Mutations in a minibinder designed against a DUF4258 domain-containing protein

The target was a DUF4258 domain-containing protein from Candidatus Daviesbacteria.

Target sequence, possibly a single domain: MKIVFTDHLLTRLKQRKISRNIVKEIFNQSLENYWDNLRNRHIVIGEVLYQGKYRKVMVAYDIIEKRIEAVTIHPITETEIKHRLQSGRWNYEKSKRKES

Starting binder sequence: NPFAGLTDEEVSVRIEDILEQLMALLDARKDTERGKALRRELIRFAEEGGRPTLAEIARHYAEFFEEQEAALEAERRAQQ

Folding the sequences together gives this model.
């Protein structure tokens, strides 16, 4: 499934000097996957070098027909992830994990 | 307390709205004073709600945006 970027996200990546490869790496890792019941969007989380520091980074995305449309990207803490799960706002989704 | 009676989820949504505004200001490279005001409000918002989990989340975002604004200011000075 191909990843596309909204014009909005492309503009923000350029302004922040963040490579599109960071987004692709997060999707390749697919360490954690959630559904956001409030925003009706998919969430994928990876652990990447983000502006000079290794941290968990989330990407919110839609699936439109056969495309992944990445909408937003920002760092996220374990505290926020746990809060989203405990409140019921985020539900676990099946990941694209590779067999090991 | 303006957040009395709100659920944790409602407070969390308001924090996200502030986060989106901070992202837009940072991307526009404008209104650093406005960004400072929003960051201050973000921390105050969570702290006054008596909600330590949300306060920790809000503080992490406020610190993140403070770092981003400092980097932008340094970039502007390097262009002089």
């Amino acid at each position: 499934m191909k990843i596309v970027f909204t014009d909005h996200l492309l503009t923000r990546l350029k302004q922040r000097k963040i490579s599109r490869n960071i987004v692709k790496e997060i999707f390749n890792q697919s360490l954690e996957n959630y559904w956001d019941n409030l925003r009706n969007r998919h969430i994928v989380i990876g652990e990447v070098l983000y502006q000079g520091k290794y941290r968990k980074v989330m990407v919110a995305y839609d699936i439109i027909e056969k495309r992944i449309e990445a909408v937003t990207i920002h760092p996220i803490t374990e505290t926020e992830i746990k809060h989203r799960l405990q409140s019921g706002r985020w539900n676990y989704e099946k990941s694209k994990r590779k067999e090991s | 307390n303006p957040f009395a009676g709100l659920t944790d989820e409602e407070v969390s949504v308001r924090i996200e709205d502030i986060l989106e505004q901070l992202m837009a200001l940072l991307d526009a490279r404008k209104d650093t004073e406005r960004g400072k005001a929003l960051r201050r409000e973000l921390i105050r918002f969570a702290e006054e709600g008596g909600r330590p989990t949300l306060a920790e989340i809000a503080r992490h975002y406020a610190e993140f945006f403070e770092e981003q604004e400092a980097a932008l200011e340094a970039e502007r000075r390097a262009q002089q």

All structures and binding effects described here were predicted by computation, and none was measured in an experiment.

Trial 1. The prediction for V13E with M23F was that binding fell sharply relative to the starting design. In the binder's first helix, Val13 had only grazed target Leu38 and Arg39, while Met23 had rested against target Arg16 and His74. The variant could not be placed reliably on the target, so its new contacts were unknown, and the effects of the added charge and the aromatic ring could not be separated. The starting design remained the parent sequence.

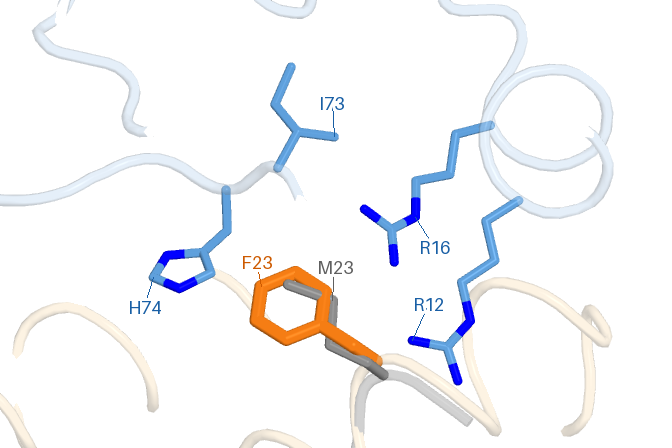
M23F laid onto the parent's pose near target Arg12, Arg16, Ile73 and His74, with the old side chain gray, the new one orange and target residues blue. Dashes in these pictures mark polar contacts in a single prediction; the text goes by what most predictions agree on, which may be fewer bonds.

Trial 2. When T53V was evaluated, the binder was predicted to bind about as strongly as the parent sequence. Thr53, in its third helix, had leaned on target His83, and valine did the same. The two side chains are similar in shape, so the threonine hydroxyl appeared to contribute little. The mutation was not kept.

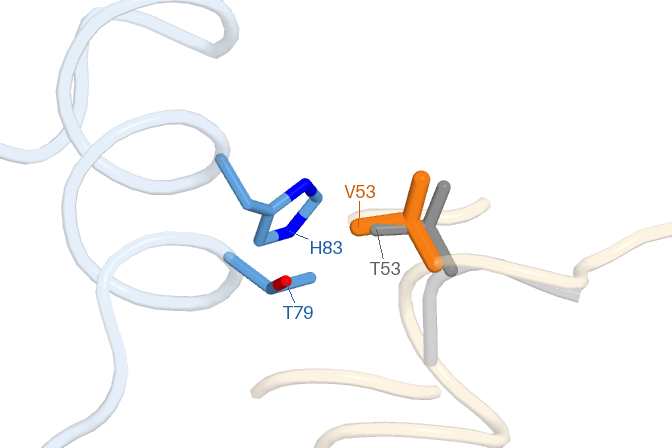
T53V beside target Thr79 and His83.

Trial 3. The complex between the target and the E16F variant was modelled as less tight than that of the parent sequence. Glu16, in the binder's first helix, had formed salt bridges with target Arg39, Arg84 and Arg89, although it also lay near the like-charged target Glu80. No dependable binding arrangement emerged for the variant. Losing the attraction to three arginines probably outweighed any relief from repulsion, and glutamate was retained.

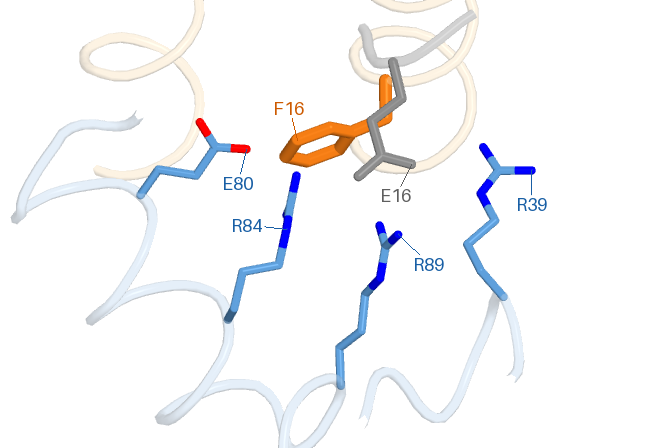
E16F laid onto the parent's pose among target Arg39, Glu80, Arg84 and Arg89.

Trial 4. With D27R, affinity for the target was expected to decrease. Asp27, in the binder's first helix, had made salt bridges with target Arg12 and Arg16 and a backbone hydrogen bond to target Gln15. The variant's placement was uncertain, but reversing the charge would plausibly turn attraction to those arginines into repulsion. Aspartate stayed.

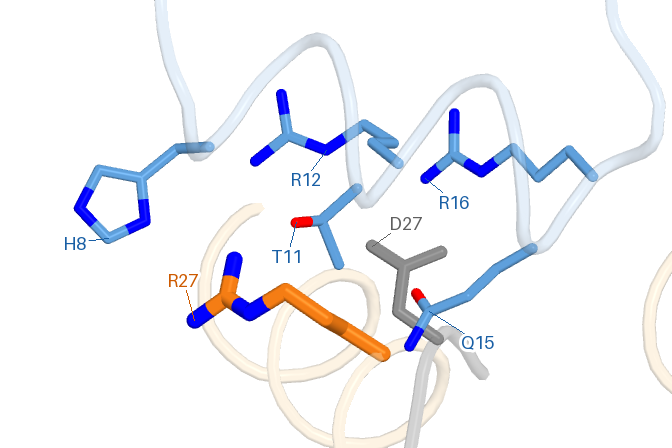
D27R with target His8, Thr11, Arg12, Gln15 and Arg16.

Trial 5. The prediction for G35A was that binding rose. Neither glycine nor alanine at this site in the binder's second helix touched the target steadily. Elsewhere, binder Met23 lost its packing against target Arg16, and binder Tyr61 its packing against target His74, so the contacts did not explain the gain. Alanine favors helices more than glycine does and may have steadied the fold. G35A entered the parent sequence.

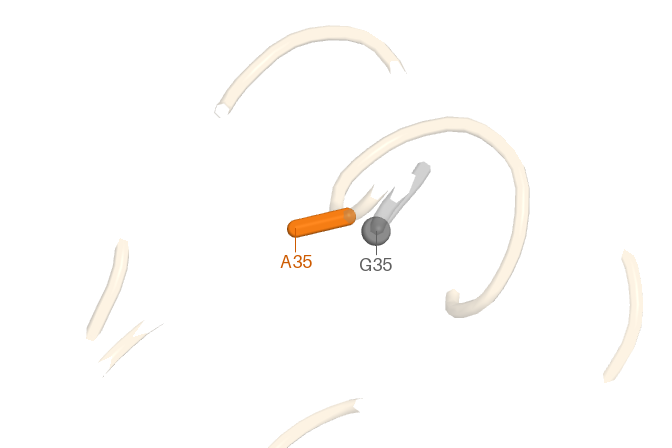
G35A, with no target residue near enough to be drawn.

Trial 6. Evaluated alone, M23F gave a binder predicted to bind more weakly than the parent sequence. Phenylalanine lay against target His74, as methionine had. Binder Arg29 gained packing against target Gln15, but binder Asp27 lost its packing against target Arg16. In these surroundings, the rigid ring may have been harder to accommodate than the flexible methionine. The variant was set aside.

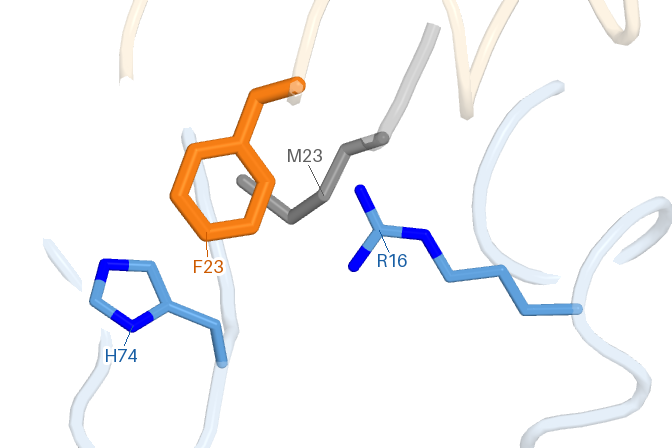
M23F beside target Arg16 and His74.

Trial 7. The complex between the target and the L72V variant was computed to be tighter than that of the parent sequence. Position 72, in the binder's third helix, made no lasting target contact with either side chain. The one contact gained was in another helix, where binder Val13 settled against target Leu38. Any benefit was therefore probably indirect, and its cause was unclear. L72V was carried forward.

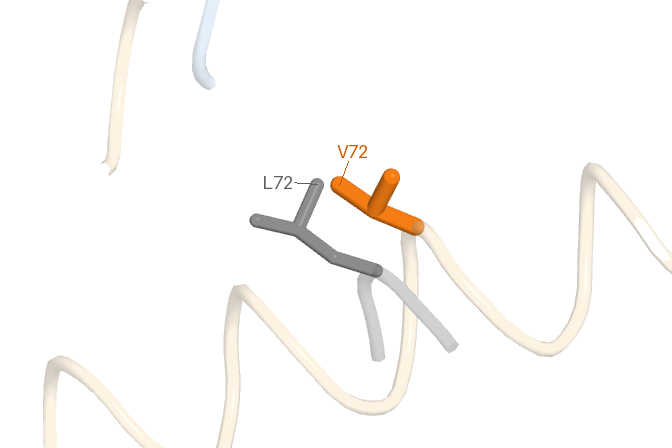
L72V, with no target residue close enough to appear.

Trial 8. With L19S, affinity was expected to increase. Leu19, in the binder's first helix, had met target His74 in the starting design, but it had no steady target contact in the current parent sequence, and neither did serine. Binder Phe64 gained packing against target Arg55, binder Arg29 came near the like-charged target Lys17, and binder Val13 lost its hold on target Leu38. The smaller side chain may have let the binder settle differently, although these mixed changes offered no clear explanation. L19S was kept.

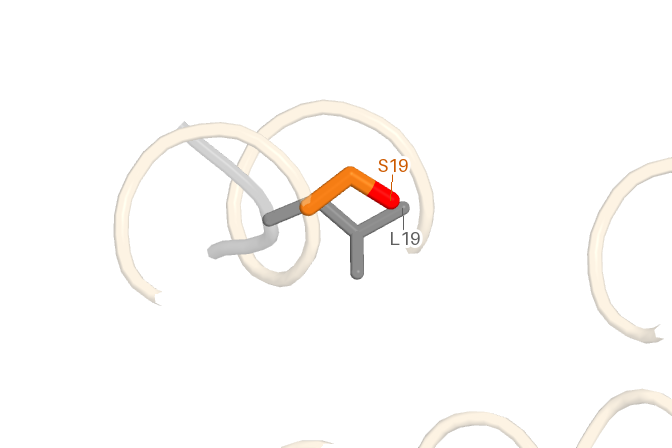
L19S, with no target residue within drawing range.

Trial 9. The prediction for L54F was that binding fell. Leu54, in the binder's third helix, had rested on target His83. Phenylalanine preserved that contact, but binder Ile57, one helical turn away, lost its own contact with the same histidine. The larger ring may thus have taken its place at a neighbor's expense. Leucine was retained.

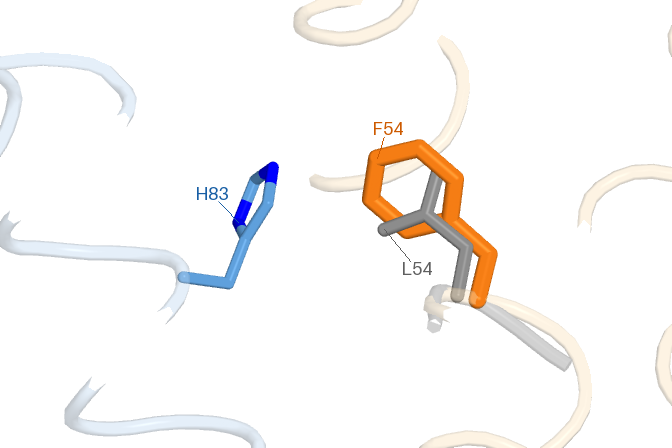
L54F beside target His83.

Trial 10. When E16Y was evaluated, the binder was predicted to bind far more weakly than the parent sequence. Binder Glu16 had by this stage been paired with target Arg39 and Arg89. Tyrosine gave up those salt bridges and instead lay against target Glu80 and Arg84. Together with E16F, this suggested that aromatic surface was a poor substitute for negative charge in this arginine-rich patch. The mutation was dropped.

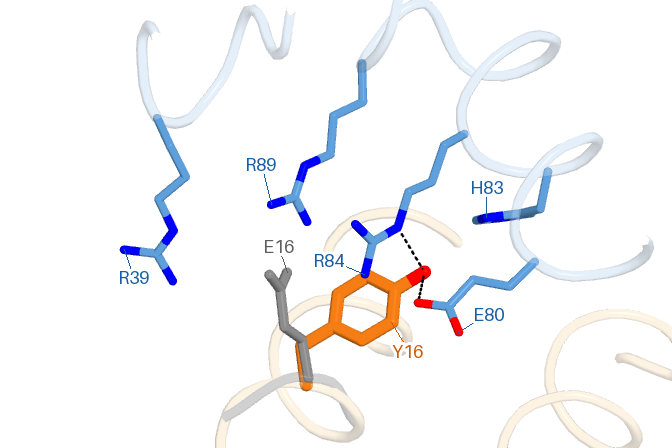
E16Y among target Arg39, Glu80, His83, Arg84 and Arg89.

Trial 11. The complex between the target and the V13E variant was modelled as about as tight as that of the parent sequence. Valine and glutamate each only brushed target Leu38, as might be expected at a tolerant edge of the interface. V13E alone therefore seemed unlikely to account for the large loss in trial 1, although the parent sequence had since changed. Valine stayed.

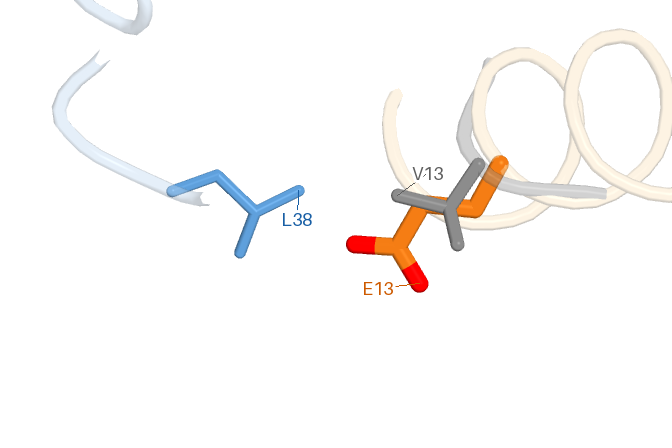
V13E beside target Leu38.

Trial 12. With E9A and R29S together, affinity was expected to decrease greatly. Glu9, in the binder's first helix, had made only glancing contact with target His83, Ser87 and Arg89. Arg29, in a binder loop, had hydrogen-bonded to the backbone of target Gln15 while lying near target Lys17. The variant had no well-defined position on the target. Serine may have been too short to make the hydrogen bond, and alanine removed a negative charge near an arginine, but neither mutation could be singled out. Both were discarded.

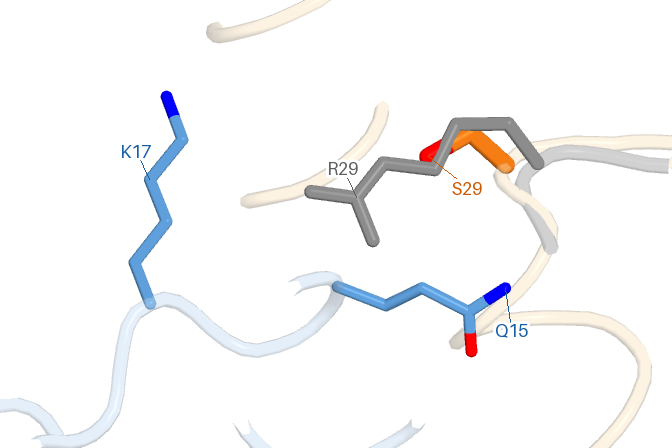
R29S with target Gln15 and Lys17.

Trial 13. The prediction for R14Q with M23W was that binding fell sharply. Position 14, in the binder's first helix, had no steady target contact before or after. Binder Trp23 kept methionine's contacts with target Arg16 and His74 and also reached target Pro75. Contacts along the third helix changed too: binder His60 gained a hydrogen bond to target Thr77, binder Tyr61 met target His74, and binder Phe64 left target Tyr50 and Arg55 for Thr77. Binder Arg29 no longer lay near target Lys17. The bulky indole may have shifted the interface, but a cost from R14Q could not be excluded. Neither mutation was kept.

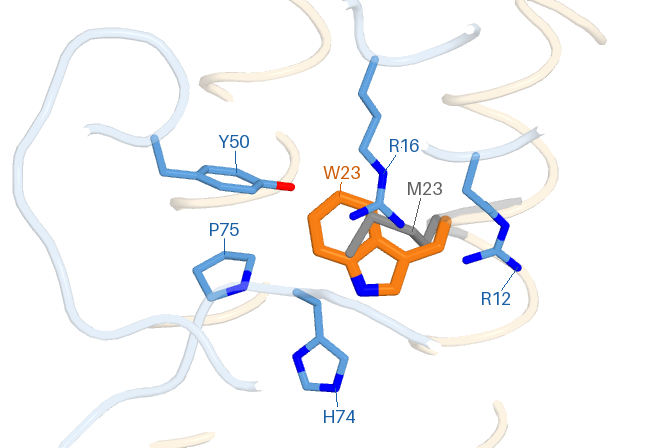
M23W with target Arg12, Arg16, Tyr50, His74 and Pro75.

Trial 14. On evaluation, the E56L binder was predicted to bind about as strongly as the parent sequence. Glu56, in the binder's third helix, had both packed against and hydrogen-bonded to target Thr79, whereas leucine kept only the packing. The hydrogen bond was apparently dispensable, or nonpolar contact made up for it. The parent sequence was unchanged.

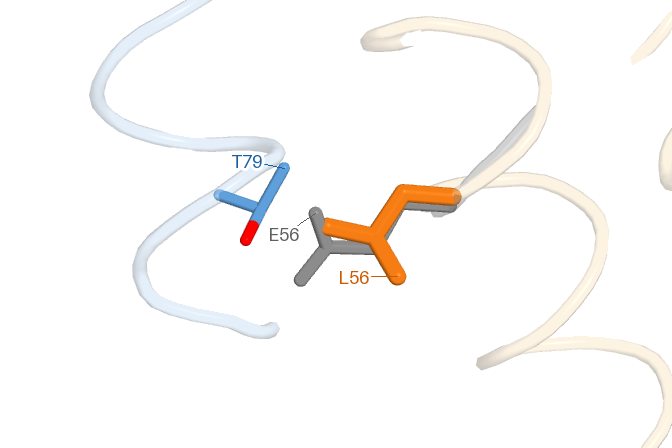
E56L beside target Thr79.

Trial 15. The complex between the target and the variant carrying E20M and M23F was computed to be tighter than that of the parent sequence. In the binder's first helix, Glu20 had formed a salt bridge with target Arg39, whereas Met20 lay against target His74. Binder Phe23, one turn along, contacted target Arg16 and His74 as Met23 had. Because M23F alone had lowered predicted binding in an earlier parent sequence, the two side chains may have fitted around the histidine better as a pair. E20M was not tested alone, however, so its share was unknown. Both mutations were carried forward.

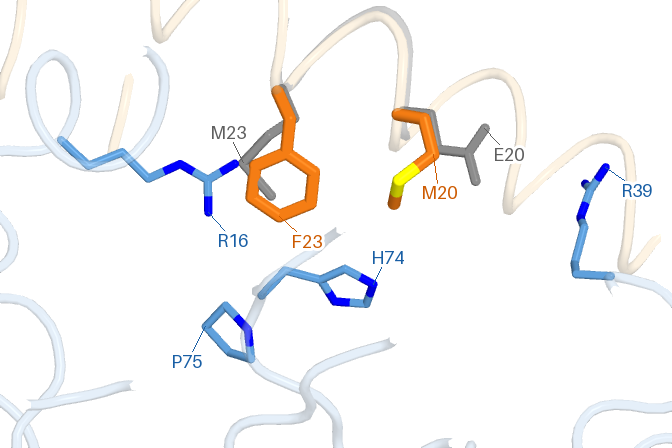
E20M and M23F with target Arg16, Arg39, His74 and Pro75.

Trial 16. With E56R, affinity was expected to decrease greatly. Binder Glu56 had still held target Thr79 by packing and a hydrogen bond, and the variant could not be positioned with confidence. Since leucine had been tolerated, loss of the hydrogen bond was an insufficient explanation. Arginine's length or its positive charge, facing a largely basic surface, was the likelier cause. Glutamate was retained.

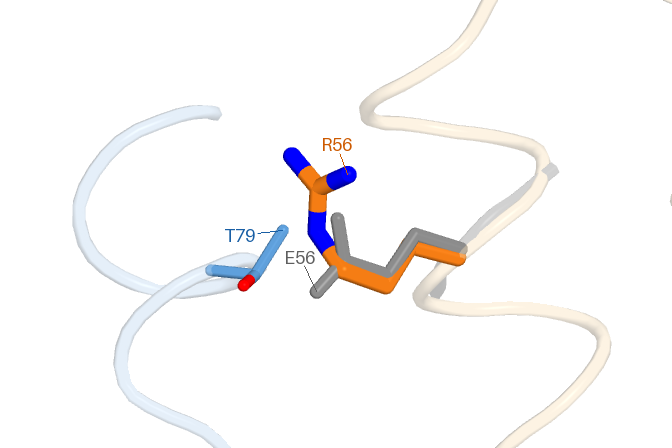
E56R laid onto the parent's pose beside target Thr79.

Trial 17. The prediction for E16R was that binding fell steeply. Where binder Glu16 had formed salt bridges with target Arg39 and Arg89, the new arginine placed a like charge beside both. Losses extended along the helix: binder Ser12 lost its hydrogen bond to target Arg84, binder Asp17 its salt bridge with target Arg39, and binder Met20 its contact with target His74. Repulsion had probably loosened this whole stretch, and the mutation was rejected.

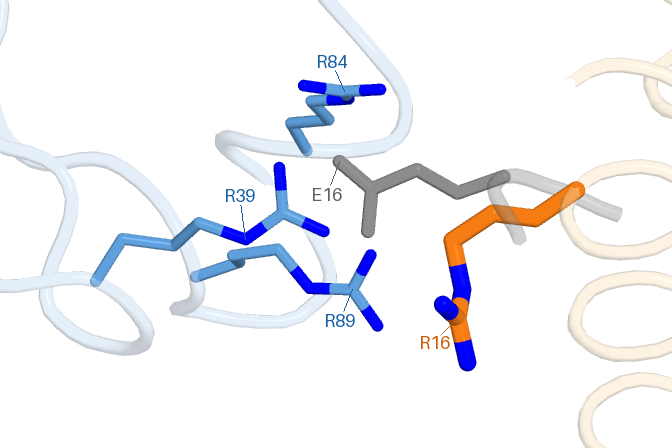
E16R among target Arg39, Arg84 and Arg89.

Trial 18. When L54E was evaluated, the binder was predicted to bind more weakly than the parent sequence. Glutamate replaced leucine's packing against target His83 with a hydrogen bond, and binder Phe23 gained contact with target Pro75. The new bond may not have repaid the lost packing and the cost of drawing a carboxylate out of water. Taken with L54F, this suggested a preference for a medium-sized aliphatic side chain, and leucine stayed.

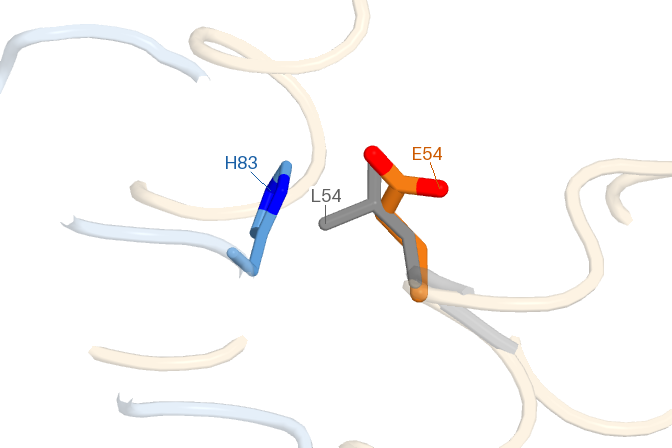
L54E beside target His83.

The best design was the one from trial 15, carrying L19S, E20M, M23F, G35A and L72V. It was predicted to bind far better than the starting design, and its interface was modelled with confidence.

Final binder sequence: NPFAGLTDEEVSVRIEDISMQLFALLDARKDTERAKALRRELIRFAEEGGRPTLAEIARHYAEFFEEQEAAVEAERRAQQ

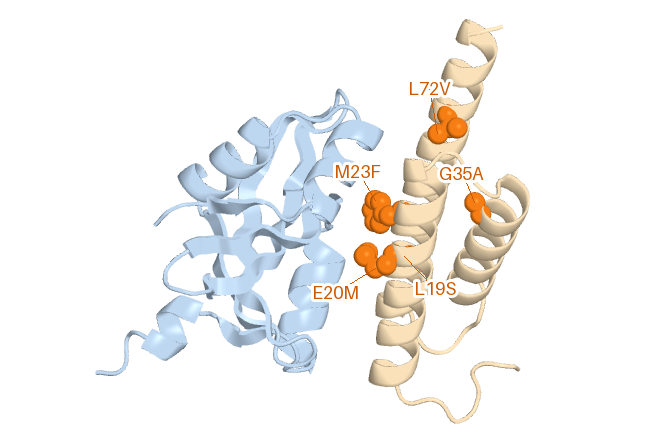
The whole final complex, with the target pale blue, the binder pale orange and the side chains that differ from the start shown as orange spheres.

The predictions favored a first helix that offered acidic side chains to the target's arginines. Binder Glu16 paired with target Arg39 and Arg89, and binder Asp27 with target Arg12 and Arg16, and every replacement tried at either site lowered predicted binding. Binder Ser12 and Asp17 added polar contacts. Between these acidic anchors, the predictions favored binder Met20 and Phe23 together as a nonpolar surface for target His74.

On the binder's third helix, leucine was preferred at position 54, facing target His83. Position 53 accepted threonine or valine, and position 56 glutamate or leucine. Binder Ile57, Tyr61 and Phe64 supplied further packing, and binder Glu67 and Glu75 paired with target Arg55 and Lys17, though none of these was varied. Away from direct contact, binder Ser19, Ala35 and Val72 were each favored for reasons that remained uncertain. The predictions argued against arginine at binder positions 16, 27 and 56, aromatic rings at 16 and 54, glutamate at 54, and the combination of E9A with R29S. They also disfavored every variant tried that had an aromatic residue at position 23 without Met20.